Antibody Fv variants against a TfoX-like protein

The target is a TfoX-like protein from Gammaproteobacteria: MTDHRLIDLPNIGAYSAHELERVDIVTAHDLRQLGAVQAFHRVWFHAERKPTENLLWALAGALDGRHWKSYDYHEKQALLNALEAHRKAQTLHDELQA

The starting Fv, with heavy chain (HC) and light chain (LC) each numbered sequentially: VH: EVQLVESGGGLVQPGKSLKLSCEASGFTFSDSSMHWVRQAPGRGLESVAYIFGLSGTSKYADAVKGRFTVSRDNAKNLLFLQMNILKSEDTAMYYCARLSIFHAYWGQGTMVTVSS VL: DIQMTQSPSSLPASLGDRVTINCQASQDISRFLNWYQQKPGKAPKLLIYYADRLADGVPSRFSGSGSGRDSSFTISSLESEDIGSYYCQQLSSGLKTFGPGTKLEIK

Folding the sequences together gives this model.
Amino acid sequence: MTDHRLIDLPNIGAYSAHELERVDIVTAHDLRQLGAVQAFHRVWFHAERKPTENLLWALAGALDGRHWKSYDYHEKQALLNALEAHRKAQTLHDELQA
Amino acid sequence: EVQLVESGGGLVQPGKSLKLSCEASGFTFSDSSMHWVRQAPGRGLESVAYIFGLSGTSKYADAVKGRFTVSRDNAKNLLFLQMNILKSEDTAMYYCARLSIFHAYWGQGTMVTVSS
Amino acid sequence: DIQMTQSPSSLPASLGDRVTINCQASQDISRFLNWYQQKPGKAPKLLIYYADRLADGVPSRFSGSGSGRDSSFTISSLESEDIGSYYCQQLSSGLKTFGPGTKLEIK
Repeated sequence: MTDHRLIDLPNIGAYSAHELERVDIVTAHDLRQLGAVQAFHRVWFHAERKPTENLLWALAGALDGRHWKSYDYHEKQALLNALEAHRKAQTLHDELQA
Repeated sequence: EVQLVESGGGLVQPGKSLKLSCEASGFTFSDSSMHWVRQAPGRGLESVAYIFGLSGTSKYADAVKGRFTVSRDNAKNLLFLQMNILKSEDTAMYYCARLSIFHAYWGQGTMVTVSS
Repeated sequence: DIQMTQSPSSLPASLGDRVTINCQASQDISRFLNWYQQKPGKAPKLLIYYADRLADGVPSRFSGSGSGRDSSFTISSLESEDIGSYYCQQLSSGLKTFGPGTKLEIK
């Protein structure tokens, strides 16, 4: 199995690949291990200029094998709900370490 | 190694129901969108249903909307296709599949015959 | 639903021929298109992904091209093992629809 560069994935252009690499998400394997939600949150958390939700759809579609514009309202809500759940879980984890 | 194993096919009369199952292994099932694809004898491939990995949101081919329901049990790595109000046109080999840009994994298929 | 058409439906060809199969989508699918080969009694095999990328273990005589609504698949020099049915598949949407297929036969 070939481990693809991020730029070789569907939906992922040079800008998005660079933003992911800045947070140690370098290959398709790295992205698959994290999943779209965790990857989006990592980019968002460390970015000076916050990414739009289009990056979330792009990451999900890259892993799911579909165009990022093809997600309907309910599918987008499912991704946003998972993102919120991840953020709440991360906040709780951080508080327990403190 | 990815494996998909369908079951539940058989001979059924028109107007009756049948439920297909697919057991998945070798990948993270709960993250994966899954598909049902059918092929009538001597005919081409036809997508039947899609289920979104994260939420269970589903899409259907026009020919089966309102009659078929796809569902999943992520804890048991199972995919289902509930087929109601079966018609002779639904006679086909039914495949459980994981279809992405990079990979296509197919089960062996389970045959459904709708005949009086 | 994205509708897919495919031509020709049947393609008799001689060994060594260059073979081209065309696929057309009802709307823009970008490069979200795969090509499959199916032998009788077997599940389809992925040959070309993302319009023009060769799948692992697939011979280089197979190629694909296209974006938007129009895509094509080429076998540069037909071999006897290439007999079977060929399908395009769009993956732009969640429901992955297939073309009606092309039956490739040695004449």

All structures and effects on binding are computed estimates, untested by experiment.

1. Can LC L91S be regarded as beneficial for engaging the target? Yes, it is predicted to be, and it becomes the baseline. In CDR-L3, the leucine only grazes target G65, R66 and H67. Serine hydrogen-bonds to the G65 backbone, taking over from LC K96, and HC F102 gains contact with target A28. A small hydroxyl seems to suit this exposed stretch of backbone.

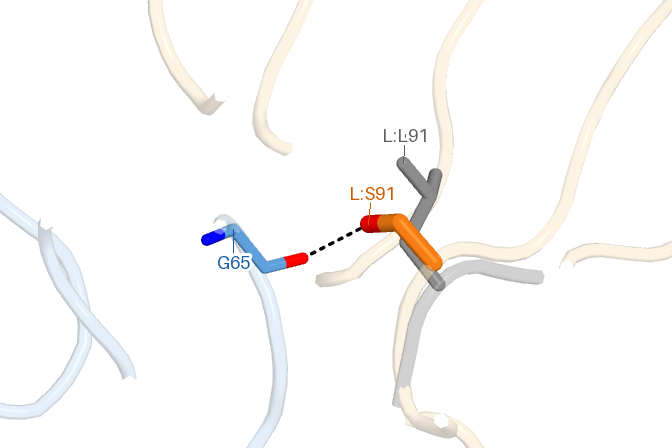
LC L91S beside target G65, with the old side chain gray, the new one orange and the target blue. Only one of the repeated predictions is pictured each time, with dashes for its possible hydrogen bonds; only those that persist from model to model count as bonds in the text.

2. Does HC Y50R + LC F32N + LC D56V + LC G94P leave binding intact? No, predicted binding is severely impaired. In the baseline, HC Y50 hydrogen-bonds to target R66, and LC F32 rests against target P10 and G65–H67. The variant has no reliable pose, so the cause is uncertain, but arginine near R66 and the loss of an aromatic surface are plausible liabilities.

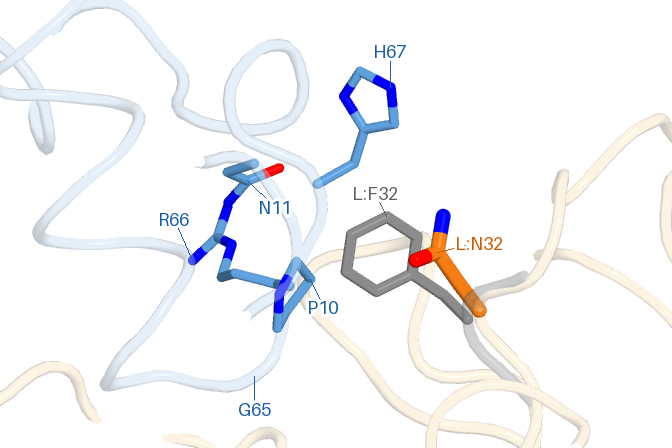
LC F32N, overlaid on the earlier pose, with target P10, N11 and G65–H67.

3. Is HC F102V + LC S91T + LC S92H + LC K96Y expected to enhance or reduce affinity? Neither, so the baseline stays. LC T91 preserves the bond to target G65, LC H92 keeps the backbone bonds to target H67 and S70, and LC Y96 bonds to the target D64 backbone. In CDR-H3, the smaller V102 retains target H4 but loses L9 and A28. Gains and losses may cancel.

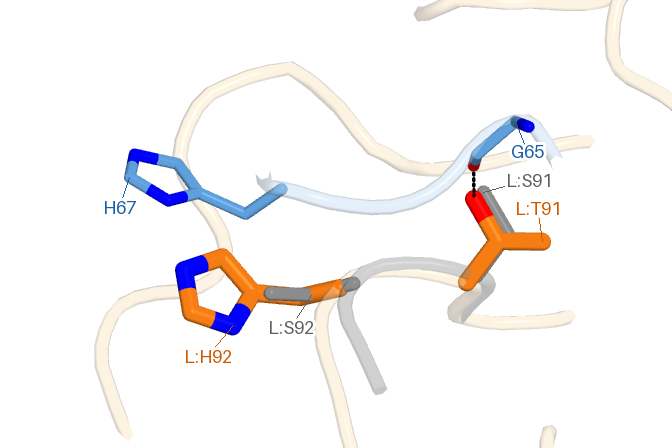
LC S92H + LC S91T with target G65 and H67.

4. Does HC H103V rate as positive, negative or null for affinity? Null, the model suggests, and it is not kept. The CDR-H3 histidine lies against target M1, whereas valine finds no lasting partner. This contact with the tip of the target chain appears dispensable.

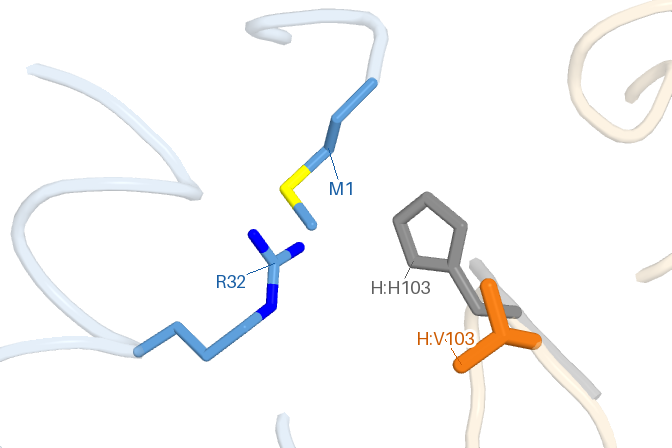
HC H103V with target M1 and R32.

5. Is HC Y50F + HC F102I + LC R53W + LC S91R worth synthesizing for tighter binding? No, it is predicted to bind far worse. The replacements remove the groups that hydrogen-bond to target R66 (HC Y50), D8 (LC R53) and G65 (LC S91), along with the ring against target H4, L9 and A28. No dependable pose emerges, and no single replacement can be blamed.

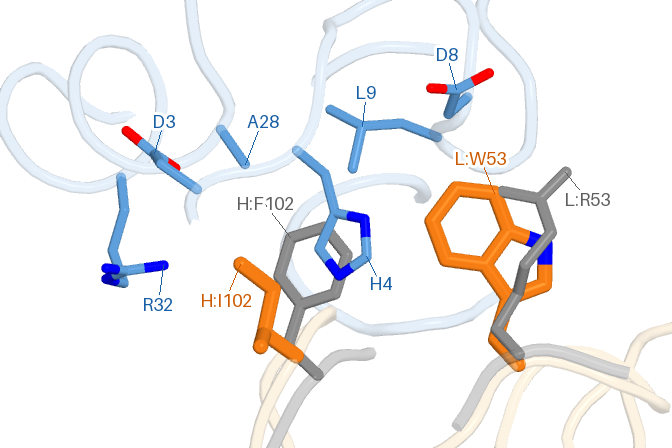
HC F102I + LC R53W with target H4, D8, L9, A28 and R32.

6. Does HC F102W + LC Y49F + LC Y50F + LC D56K compromise recognition? No, modeled recognition is about the same, and the baseline stands. Tryptophan extends the contacts of HC 102 to target R32 and L63. LC F49, in the framework, trades a hydrogen bond to target H4 for packing, LC F50 still covers target P10, and LC K56 largely releases target M1. Both LC hydroxyls seem expendable here with the rings retained.

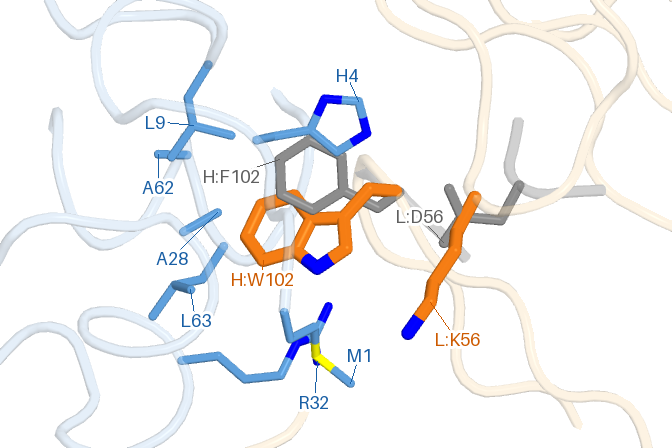
HC F102W + LC D56K with target M1, H4, L9, R32 and L63.

7. Can HC F52Y + LC Y49N + LC S91Q + LC G94Q be regarded as beneficial? No, it is predicted to be detrimental. In CDR-H2, Y52 keeps target Y71 and E75 but loses the hydrophobic A78 and L79, while LC N49 lets go of target H4. LC Q91 still bonds to target G65, and LC Q94 adds bonds to target D72 and E75, apparently too little compensation.

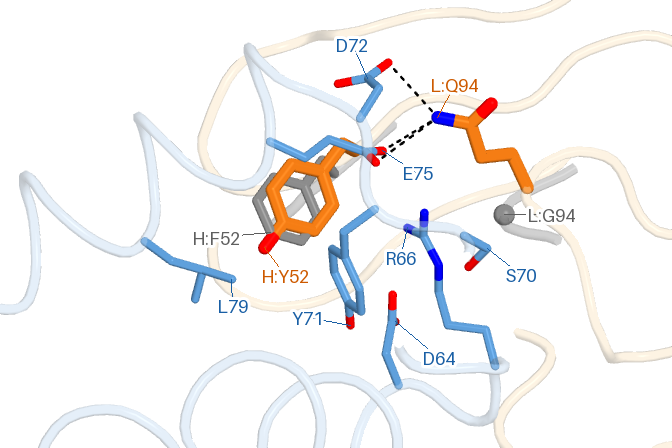
HC F52Y + LC G94Q with target Y71, D72, E75 and L79.

8. Does HC L54F + HC T57Y + HC F102Y + LC K96R leave binding intact? Yes, predicted binding improves, making this the baseline. In CDR-H2, F54 adds target V37 to the leucine's A78 and L79. Where threonine met only target E75, HC Y57 also reaches H74 and hydrogen-bonds to D72. HC Y102 keeps the same neighbors, and LC R96 bonds to the target D64 backbone despite the like charge of nearby R66. Broader aromatic coverage may help, though no replacement is isolated.

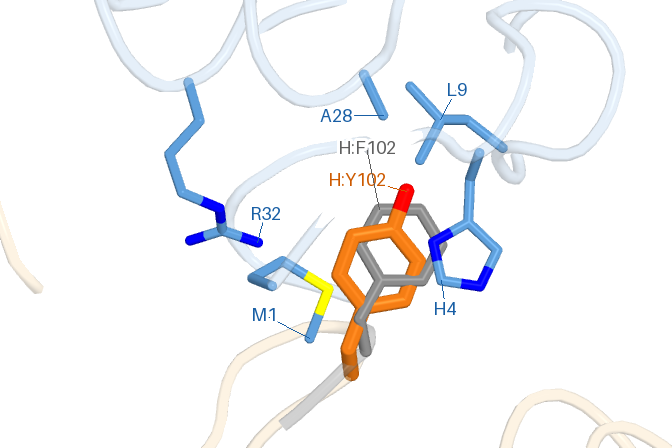
HC F102Y with target H4, L9, A28 and R32.

9. Is HC F52Y + HC Y57Q + HC L99I + LC Y50D expected to enhance or reduce affinity? It is expected to reduce it sharply. HC Y52 again leaves target A78 and L79, HC Q57 loses target D72, and HC I99 remains marginal. LC D50 gives up the ring on target P10 and puts an acid near target D8, whose bond to LC R53 disappears. Several losses probably add up.

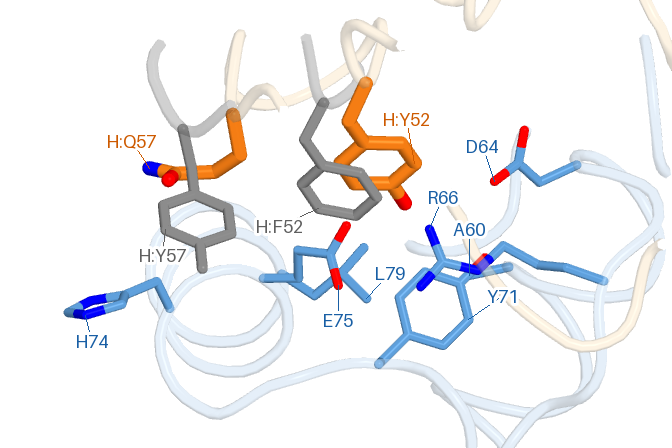
HC F52Y + HC Y57Q with target D64, Y71, H74, E75 and L79.

10. Does HC D31Q + HC F52L + HC S100E + HC I101G rate as positive, negative or null? Positive, by prediction, and all four enter the baseline. In CDR-H3, E100 forms a salt bridge with target R32 that serine could not. G101 exchanges packing on target P10 and G65 for backbone bonds to A62 and L63, while HC Y102 gains bonds to the target A28 and H29 backbones. Glycine may let the loop settle closer. HC Q31 only brushes target L34 and G35, and HC L52 retains just target E75, so CDR-H3 is the likelier source of the gain.

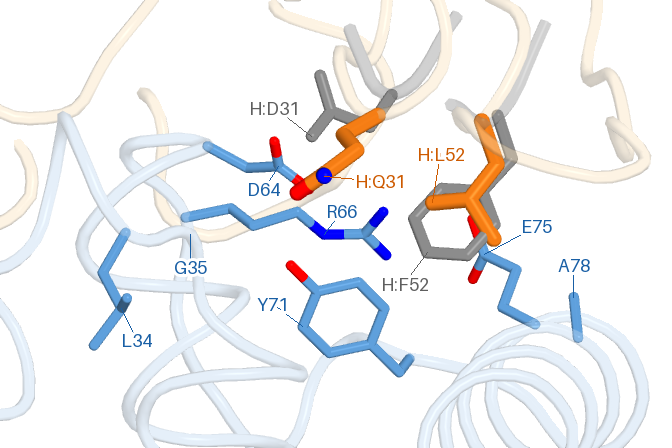
HC F52L + HC D31Q with target L34, G35, Y71, E75 and A78.

11. Is HC L52S + HC F54M + HC K59D + HC E100V worth synthesizing for tighter binding? No, the model has it binding much worse. Two salt bridges vanish, HC K59 with target D72 and HC E100 with target R32. HC S52 has no stable contact, and HC M54 keeps target L79 but not V37 or A82. Charge pairing and hydrophobic coverage both seem to suffer.

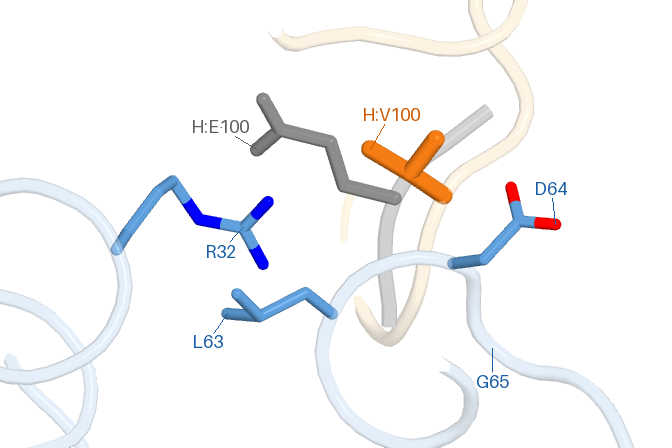
HC E100V with target R32 and L63–G65.

12. Does HC L52E + LC Y50L + LC S93Y + LC G94W compromise recognition? Yes, predicted recognition falls steeply. HC E52 puts a negative charge against target E75, which is probably repulsive, and HC Y50 loses its bond to E75. LC L50 keeps target P10 but loses L9. The large new CDR-L3 rings at 93 and 94 scarcely reach the target.

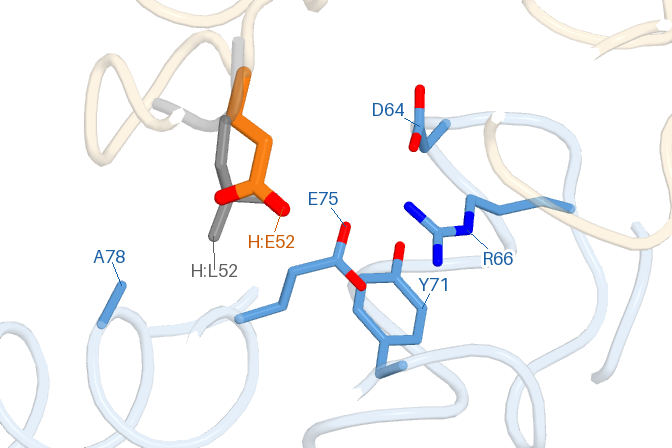
HC L52E with target R66, Y71, E75 and A78.

13. Can HC Y57W + HC Y105H + LC Y49K + LC S91D be regarded as beneficial? No, it is predicted to be strongly detrimental. HC W57 gains target A78, but the other three forfeit hydrogen bonds: HC 105 to target R32, LC 49 to target H4 and LC 91 to target G65. The pose shifts, and the salt bridge between HC K59 and target D72 breaks. The lost bonds may have helped hold the Fv in place.

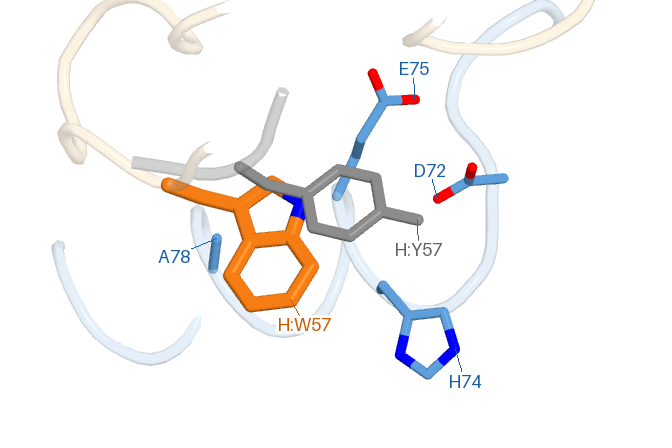
HC Y57W with target D72, H74, E75 and A78.

14. Does HC Y50F + HC Y102L + LC F32R + LC L54F leave binding intact? No, computed binding is greatly impaired. Without a hydroxyl, HC F50 cannot bond to target E75. HC L102 keeps target H4 and L9 but loses A28, H29 and R32. LC R32 bonds to target N11 yet abandons P10 and R66. LC 54 stays peripheral, making the other three likelier causes.

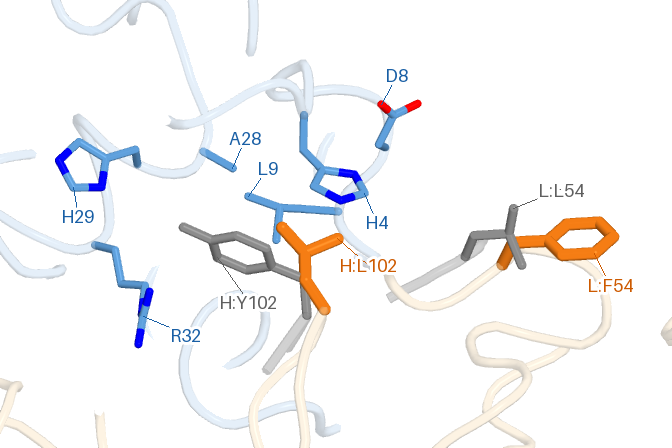
HC Y102L + LC L54F with target H4, L9, A28, H29 and R32.

15. Is HC L52F + HC F54Y + HC Y102F + LC S92N expected to enhance or reduce affinity? Neither is expected, and the baseline holds. HC F52 regains target Y71, A78 and L79, and HC Y54 adds target A78. HC F102 stays packed but loses its hydrogen bonds, while LC N92 loses the backbone bonds to target H67 and S70. Extra packing may offset the missing bonds.

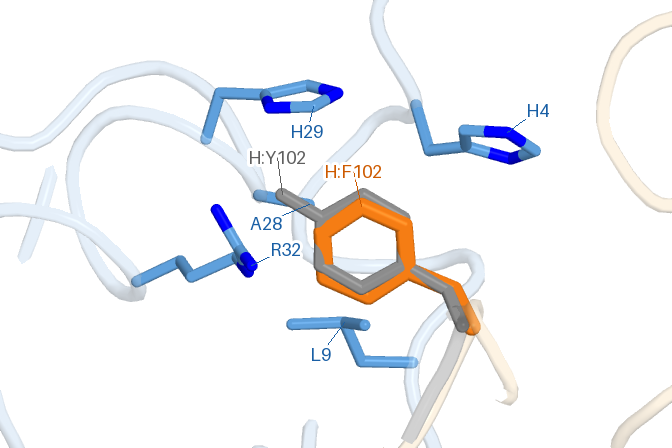
HC Y102F with target H4, L9, A28, H29 and R32.

16. Does LC L54F alone rate as positive, negative or null? Null, according to the model, and it is not adopted. Either side chain at this CDR-L2 position only skims target H4, and LC Y50 loses target L9 with little apparent effect. This replacement alone is unlikely to explain variant 14.

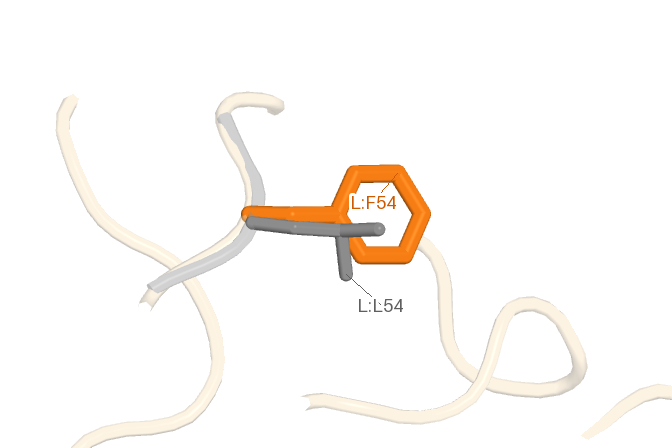
LC L54F, with no target residue near enough to be drawn.

The best design is variant 10, which also carries the replacements of variants 1 and 8 and is predicted to bind far better than the start: VH: EVQLVESGGGLVQPGKSLKLSCEASGFTFSQSSMHWVRQAPGRGLESVAYILGFSGYSKYADAVKGRFTVSRDNAKNLLFLQMNILKSEDTAMYYCARLEGYHAYWGQGTMVTVSS VL: DIQMTQSPSSLPASLGDRVTINCQASQDISRFLNWYQQKPGKAPKLLIYYADRLADGVPSRFSGSGSGRDSSFTISSLESEDIGSYYCQQSSSGLRTFGPGTKLEIK

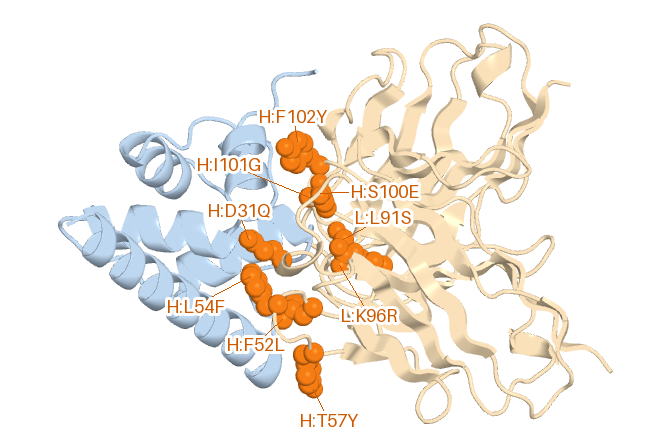
The final complex, with the target pale blue, the binder pale orange and changed side chains as orange spheres.

The predictions favor a binder that meets the target's A62–H67 backbone with hydrogen bonds, through glycine at HC 101, a small hydroxyl at LC 91, arginine at LC 96 and the backbone of LC 92. They favor opposite charges, with HC E100 at target R32, HC K59 at target D72, HC R98 at target D64 and LC R53 at target D8. Aromatic rings suit HC 54 (target V37, L79, A82), HC 57 (target H74, E75), HC 102 (target H4, L9, A28), LC 49 (target H4), and LC 32 and 50 (target P10). HC 52 accepts leucine or phenylalanine, and HC 50 is best left as tyrosine.

The models argue against polar or acidic side chains at HC 52, charged ones at LC 91, broken salt bridges, and removing the rings at LC 32, 49 and 50. These warnings come from combined replacements, so each is an inference.